# Shaping a nanobody against a DNA methyltransferase

The target is methylated-DNA--[protein]-cysteine S-methyltransferase from Methylococcaceae, or possibly one domain of it.

Target sequence: MPFIIQWVDNVSGAEELISFNTPVGRLLLSIRQDVITKADWVQEHGEEPSCDHQIKRYLAQYWTNPDIAIPVSLLRQGSAYRHTVWNALCQIPVGETVSYSVLAQKITSAARAVGNACRDNPYPLFIPCHRVVSASGIGGYCGQTEGYFMQVKHQLLAFEAAFKK

Starting nanobody, numbered sequentially rather than by an antibody scheme: QVQLQESGGGLVQAGDSLRLSCAASGRIDDFVLLGWFRQAPGKEREFVAASGLYTTAADSVKGRFTISRNNAKNTVYLQMNSLKPEDTAVYYCVATQVITNRGSGTFKIDVYWGQGTQVTVSS

The predicted pose of the binder on its target:
Amino acid sequence: MPFIIQWVDNVSGAEELISFNTPVGRLLLSIRQDVITKADWVQEHGEEPSCDHQIKRYLAQYWTNPDIAIPVSLLRQGSAYRHTVWNALCQIPVGETVSYSVLAQKITSAARAVGNACRDNPYPLFIPCHRVVSASGIGGYCGQTEGYFMQVKHQLLAFEAAFKK
Amino acid sequence: QVQLQESGGGLVQAGDSLRLSCAASGRIDDFVLLGWFRQAPGKEREFVAASGLYTTAADSVKGRFTISRNNAKNTVYLQMNSLKPEDTAVYYCVATQVITNRGSGTFKIDVYWGQGTQVTVSS
Repeated sequence: MPFIIQWVDNVSGAEELISFNTPVGRLLLSIRQDVITKADWVQEHGEEPSCDHQIKRYLAQYWTNPDIAIPVSLLRQGSAYRHTVWNALCQIPVGETVSYSVLAQKITSAARAVGNACRDNPYPLFIPCHRVVSASGIGGYCGQTEGYFMQVKHQLLAFEAAFKK
Repeated sequence: QVQLQESGGGLVQAGDSLRLSCAASGRIDDFVLLGWFRQAPGKEREFVAASGLYTTAADSVKGRFTISRNNAKNTVYLQMNSLKPEDTAVYYCVATQVITNRGSGTFKIDVYWGQGTQVTVSS
């Protein structure tokens, strides 16, 4: 139950970009009026922003204990099918993984279609597509099967596994 | 397979410093995450600090505790400064390894815990 997603249908106002380091990578958030409109893992090394944004404080709880319920507002986007997959992803507990085929079975779908919905996830971390793996290995992450995003997936799974009892 | 052994705990006064060490039986370069947890009597085990791509520490110890590592000695450290009675706990070293074998298709996440070292901070 780590992130409690509240889907918001419309937001206005200026886009604000914030980024900060986490134990597993650097996270970039696009925000309008406290609603996250996109999340990305980025490779750029940067200083922590001096601004004490409320979302940064809420996210710090995740890195202390990812089982704490953390409310987060995300801009609704994506098809009804993608939301079916993303909701199923959100039911995977911290420290656990499921295969693409098992997840597809749960929602009466196919593994390839589940994989596409995971690849197109605009909110990595918050929608836990890192917890889906292939039958033959760790699978891809954020559209890659090697490189920085795979390093982030490895570290995120490793971090979460330490909290499993 | 991999064994972790903590050392450096003991009884100290509030305000003192201690340095915990965690020696690994294997190469710590092979671990994706190295960290420390603690458990006080009657409480659940809680996160203290971790070393991954970046280091992080729990808010309760931020600025006082620092995690570091020496890969040549296969050792991770926790430097604890300005100790408080509420830091009294058994401190556990943790190491996490993600194993992927492309030939066989094997994937697993191994988590290794040390046996713990007692830190007692008297007022």

Every structure and every change in binding here is computed, not measured.

## The binding loops

Is the interaction likely to be reinforced by Y54->Q in CDR2 together with V98->S in CDR3? No, it is likely left as is. Glutamine keeps tyrosine's contacts with target N21 and G25 but loses T22, while serine trades valine's packing against target H154 for a hydrogen bond. The starting design remains the reference, the best so far, on which the next is built.

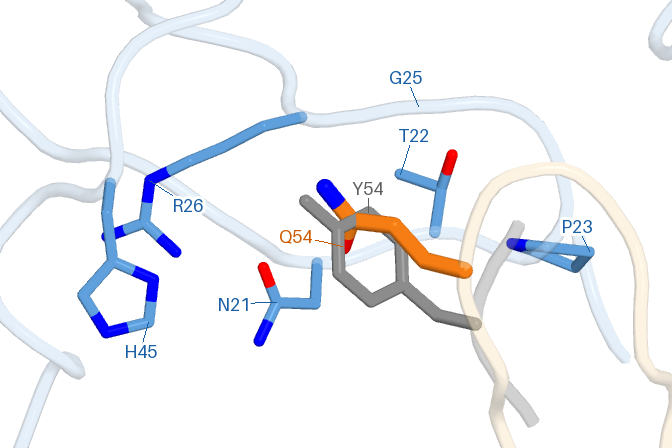
Y54->Q beside target N21, T22 and G25, with the old side chain gray, the new one orange and target residues blue. Each close-up shows one of several predicted models, with close polar atoms joined by dashes; only those that persist from model to model count as bonds in the text.

Would V98->K alone tighten or loosen the grip? Neither, the prediction says. Lysine gives up the contact with target H154 and finds no steady partner, so that contact seems dispensable in this design. The reference keeps valine.

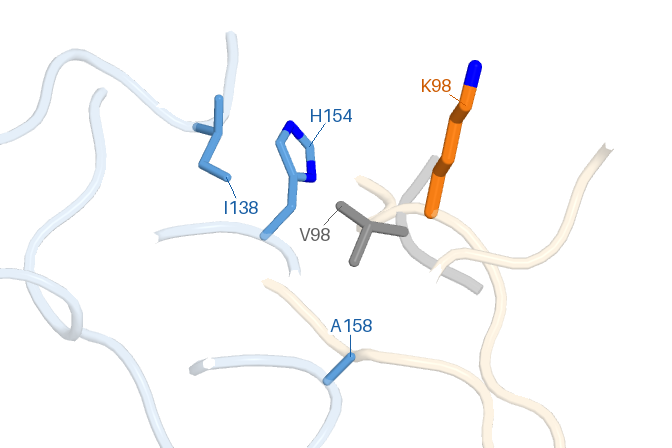
V98->K near target I138, H154 and A158.

Weaker or stronger: the binder with L33->R in CDR1? Much stronger, as predicted. Leucine rests against target A158 and F159. Arginine keeps those contacts and adds hydrogen bonds to target Q155 and the backbone of P23. Its hydrocarbon stem plausibly does leucine's job while its tip reaches polar partners. This design becomes the reference.

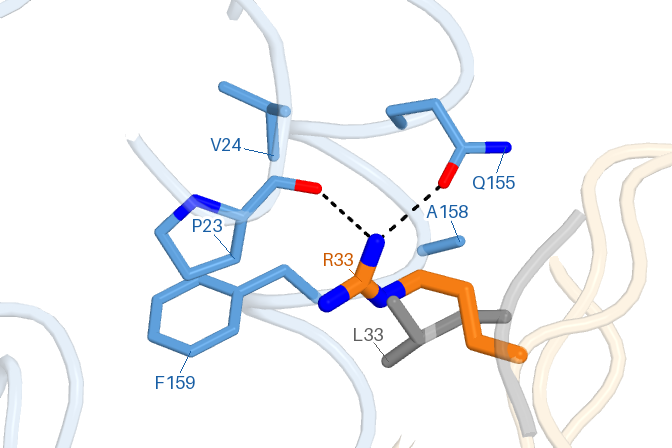
L33->R among target P23, Q155, A158 and F159.

Are R33->E and the CDR3 mutation F107->L likely to reinforce the interaction? No, they are predicted to undermine it badly, and the binder can no longer be placed reliably. Glutamate cannot donate arginine's hydrogen bonds, and leucine offers less surface than the ring that lay against target V133, G137 and I138. Either could be responsible.

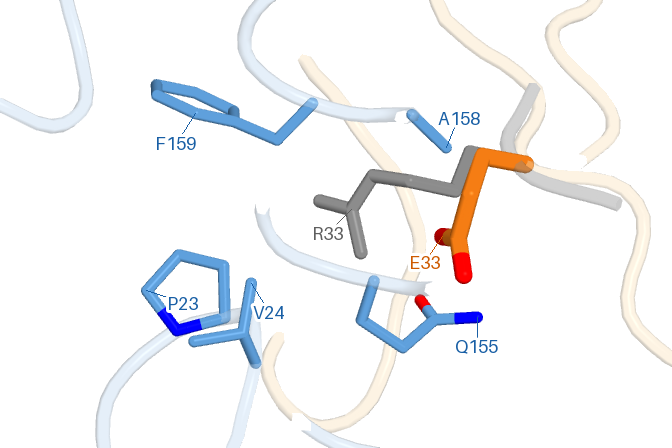
R33->E, laid onto the reference pose, near target P23, Q155 and F159.

## CDR3 and the target's helix

Would I109->R tighten or loosen the grip? Loosen it greatly, by the prediction. Isoleucine touches L157 on the target's helix, whereas the arginine design has no dependable binding position. A long, charged side chain probably suits this nonpolar contact poorly.

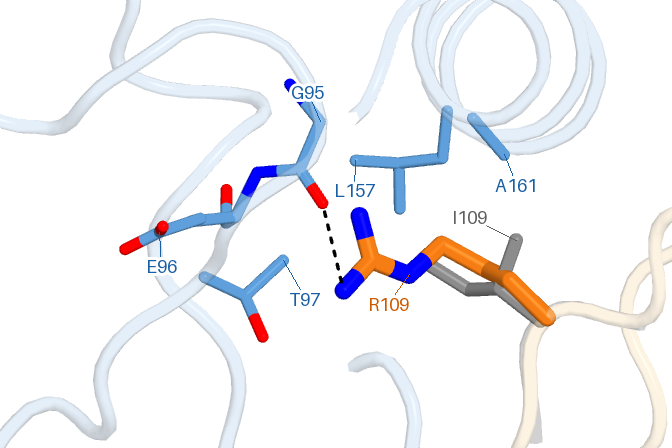
I109->R near target T97, L157 and A161.

Is the binder weaker or stronger with F31->L in CDR1 and F107->M in CDR3? It is computed to be much weaker. Leucine loses F31's contact with target Q151 and its backbone hydrogen bond to Q155. Methionine still reaches target V133 and I138 but misses G137, and the binder shifts. Either ring may help seat it, but this design cannot tell us which.

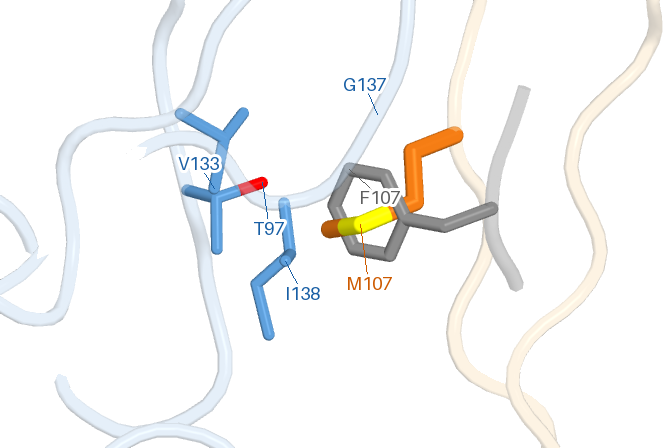
F107->M beside target V133, G137 and I138.

Is the interaction likely to be reinforced by Q97->L with V98->Q? No, likely undermined. Q97 only grazes target A158, and leucine makes no lasting contact. At position 98, glutamine gains a hydrogen bond to target H154 but loses valine's contact with A158. The binder also moves, and F31's backbone bond to target Q155 disappears, so the new bond comes with losses elsewhere.

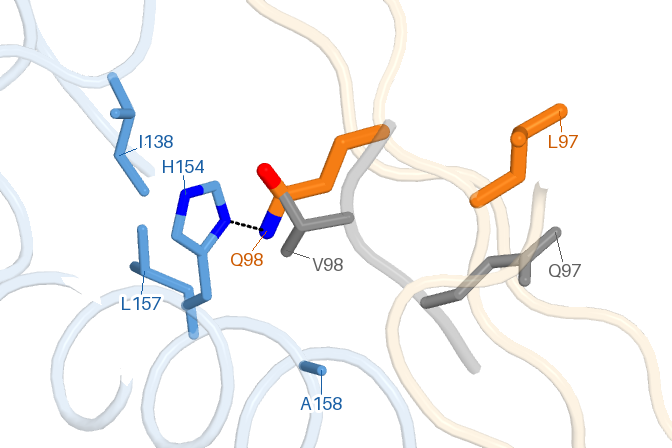
V98->Q and Q97->L near target H154, L157 and A158.

## CDR2 and the length of CDR3

Would Y54->P tighten or loosen the grip? The modelled grip loosens sharply. Tyrosine lies against target N21 and hydrogen-bonds to it; with proline, no trustworthy complex emerges. Proline removes that side chain and also constrains the backbone, which may distort CDR2.

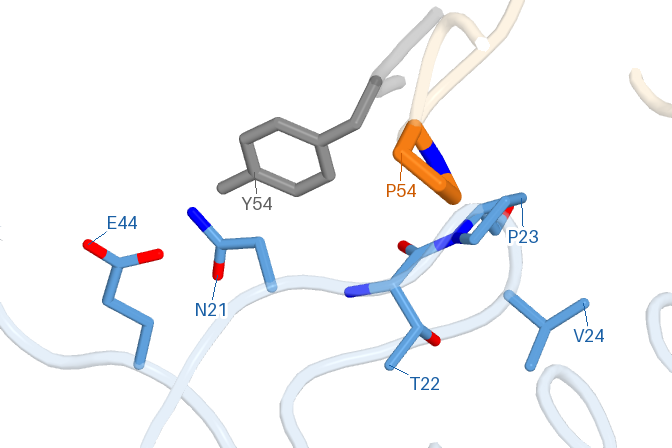
Y54->P, laid onto the reference pose, beside target N21, T22 and P23.

Weaker or stronger: the binder with T96->N and G105->L? Far weaker in the prediction, with its placement uncertain. T96 hydrogen-bonds to the backbone of target A158 and fits against A158 and A162, while G105 just brushes target S136 and G137. Both spots may lack room for larger residues, though their effects are not separated here.

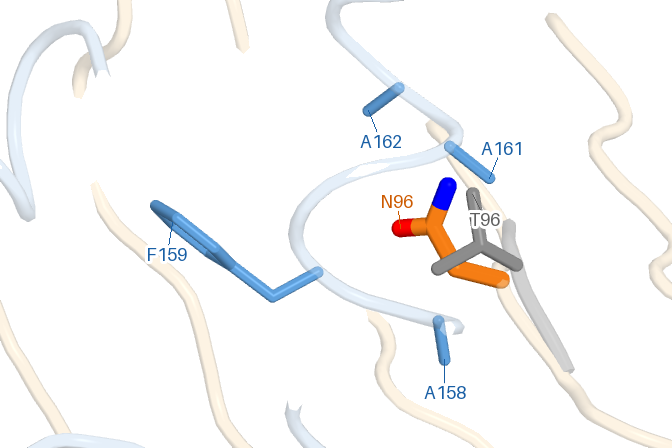
T96->N near target A158 and A162.

Is V98->T likely to reinforce the interaction? No, it is predicted to undermine it severely. Threonine is about valine's size, and it gains a hydrogen bond to target H154 while losing A158. Binder R33 also loses its bond to the backbone of target P23. That may matter, but these modest changes do not fully explain so large a drop, and polar residues at 98 were tolerated in the starting design.

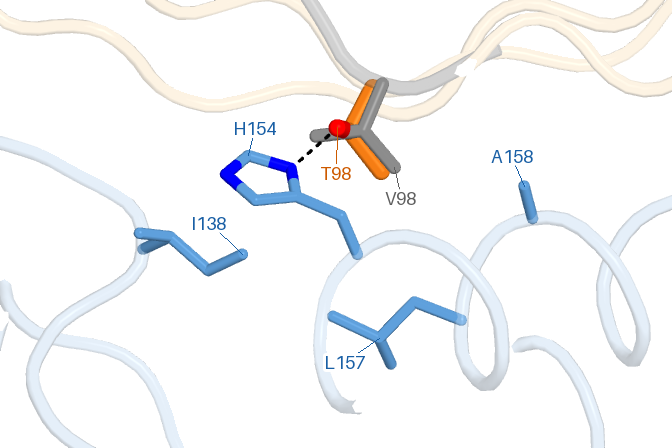
V98->T beside target H154 and A158.

Would G105->A tighten or loosen the grip? It is expected to loosen it greatly. Glycine merely skims target S136 and G137, yet adding a methyl group leaves the binder without a reliable placement. The loop may need a backbone shape that favors glycine, or it may pass too close to the target to fit a side chain.

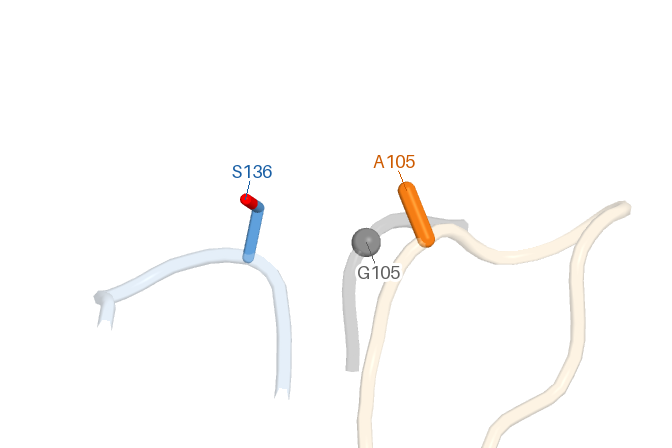
G105->A near target S136.

Is the binder weaker or stronger with V98->I and G105->P? Much weaker, as computed. With no settled complex, we cannot tell whether isoleucine would keep valine's contacts with target H154 and A158. Proline is the likelier culprit, since even alanine at 105 fares so poorly, but isoleucine is not cleared.

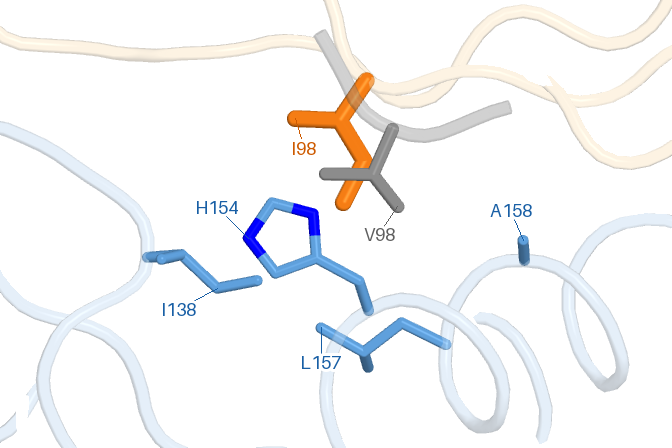
V98->I near target I138, H154 and A158.

Is the interaction likely to be reinforced by Y54->I with T96->M? No, likely undermined, and heavily, leaving the new contacts unknown. Isoleucine has no polar group to offer target N21, and methionine replaces the compact, hydrogen-bonding threonine beside target A158 with a longer chain. Either could contribute. The reference still carries only L33->R.

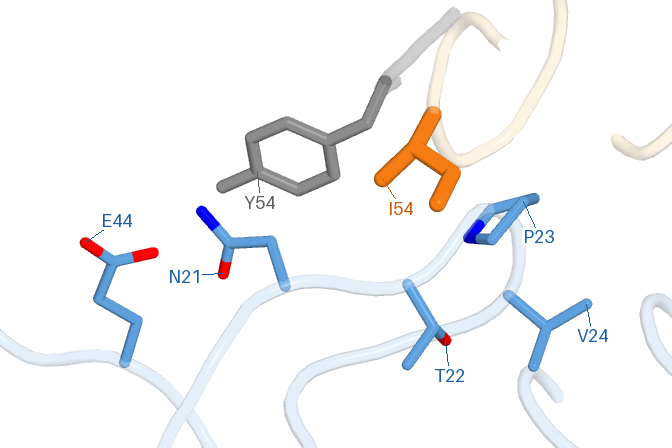
Y54->I, laid onto the reference pose, near target N21 and P23.

## Between the target's P23 loop and its helix

Would G52->L in CDR2 with K108->R in CDR3 tighten or loosen the grip? Tighten it, the prediction says. Glycine has no steady partner, but leucine reaches target P23 and F159, and neighboring binder L53 gains a backbone hydrogen bond to P23 and contact with target V24. Meanwhile, binder R33 loses its hydrogen bonds to target P23 and Q155. Position 108 makes no lasting contact either way, so filling a nonpolar gap at 52 is a plausible explanation, though it is not tested alone. Both mutations enter the reference.

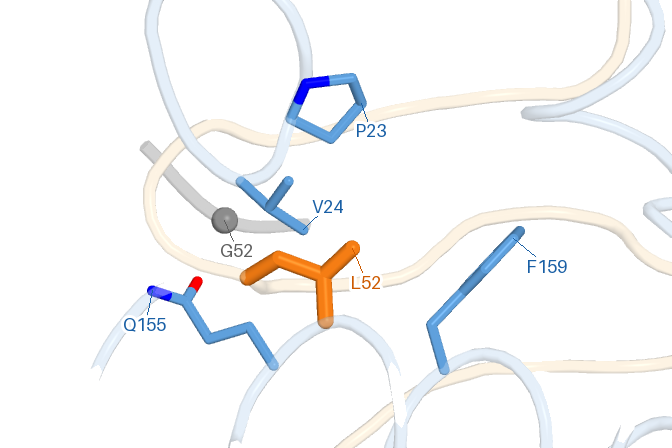
G52->L among target P23, V24, Q155 and F159.

Weaker or stronger: the binder with L53->S and V111->Y? Far weaker by the prediction, with no convincing way to dock. L53 touches target V24 and bonds through its backbone to P23 and Q155, while V111 in CDR3 sits against target A161. Serine removes nonpolar surface, and tyrosine may crowd the helix. Neither is kept.

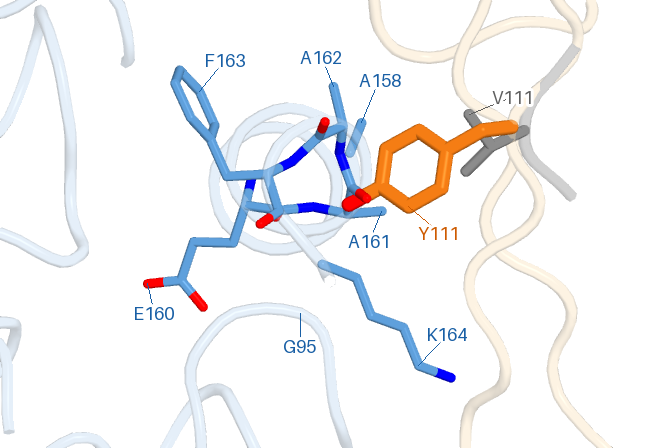
V111->Y, laid onto the reference pose, near target A161 and A162.

Is the interaction likely to be reinforced by R33->L with T106->S? Yes, likely reinforced. Arginine in this reference only leans on target Q155 and A158. Leucine meets target A158 and F159, while binder V32 and L52 pick up contact with Q155. Neither residue at 106 steadily touches the target. With L52 present, arginine's polar tip may have lost its use, though T106->S could also contribute. Both mutations are carried into the reference.

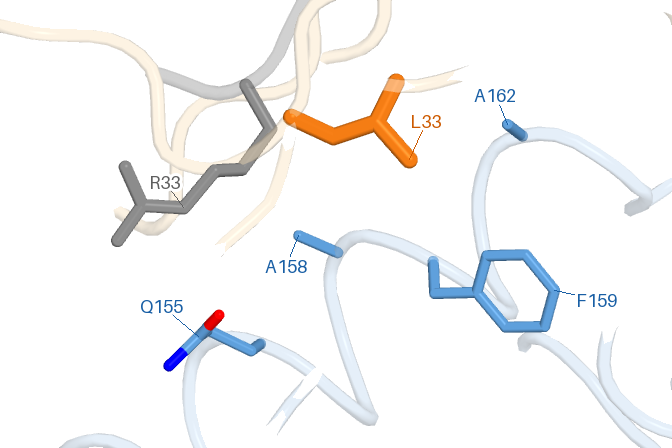
R33->L beside target Q155, A158 and F159.

Would L53->S alone tighten or loosen the grip? Neither, likely, so the reference stands. Serine loses the contact with target V24 but keeps the backbone bonds to P23 and Q155, and adds a side-chain bond to Q155. This points toward V111->Y as the trouble in the earlier pair, although the reference has changed since then.

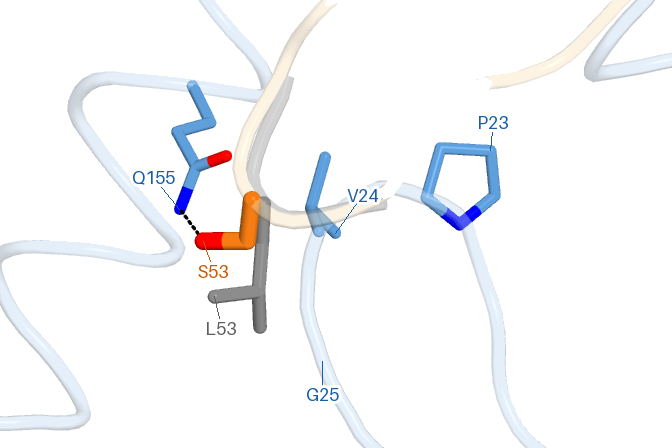
L53->S near target P23, V24 and Q155.

## The whole interface

The best design overall carries G52->L, T106->S and K108->R, with position 33 back at its original leucine. It is predicted to bind far better than the start, and its interface is modelled with confidence.

Final sequence: QVQLQESGGGLVQAGDSLRLSCAASGRIDDFVLLGWFRQAPGKEREFVAASLLYTTAADSVKGRFTISRNNAKNTVYLQMNSLKPEDTAVYYCVATQVITNRGSGSFRIDVYWGQGTQVTVSS

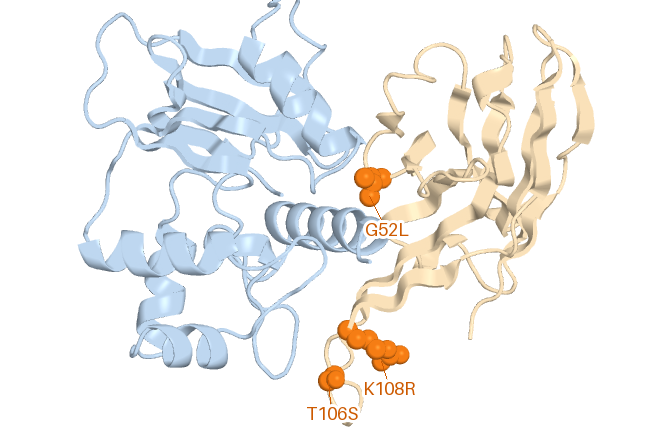
The final complex, with the target pale blue, the binder pale orange and the side chains that differ from the start as orange spheres.

What does this target want from a binder? The predictions favor mostly nonpolar coverage of its helix from H154 to F163, with backbone hydrogen bonds to its P23 loop. Between the two, they favor either arginine at binder position 33 with glycine at 52 or, in the best design, leucine at both. Position 53 appears to work mainly through its backbone and accepts leucine or serine, while Y54 lies against target N21 and P23.

Along the helix, the favored design keeps the framework aromatics F37 and F47 against target F163, a compact hydrogen-bonding T96, and aliphatic V98, I109 and V111. It also keeps glycine at 105 and an aromatic ring at 107, beside the target loop around G137.

The predictions argue against replacing G105, and against proline at 54, arginine at 109 and, at least alongside R33, threonine at 98. Glutamate at 33, larger residues at 96 or 111, and loss of the rings at 31 or 107 also look unfavorable, though that evidence comes only from paired mutations.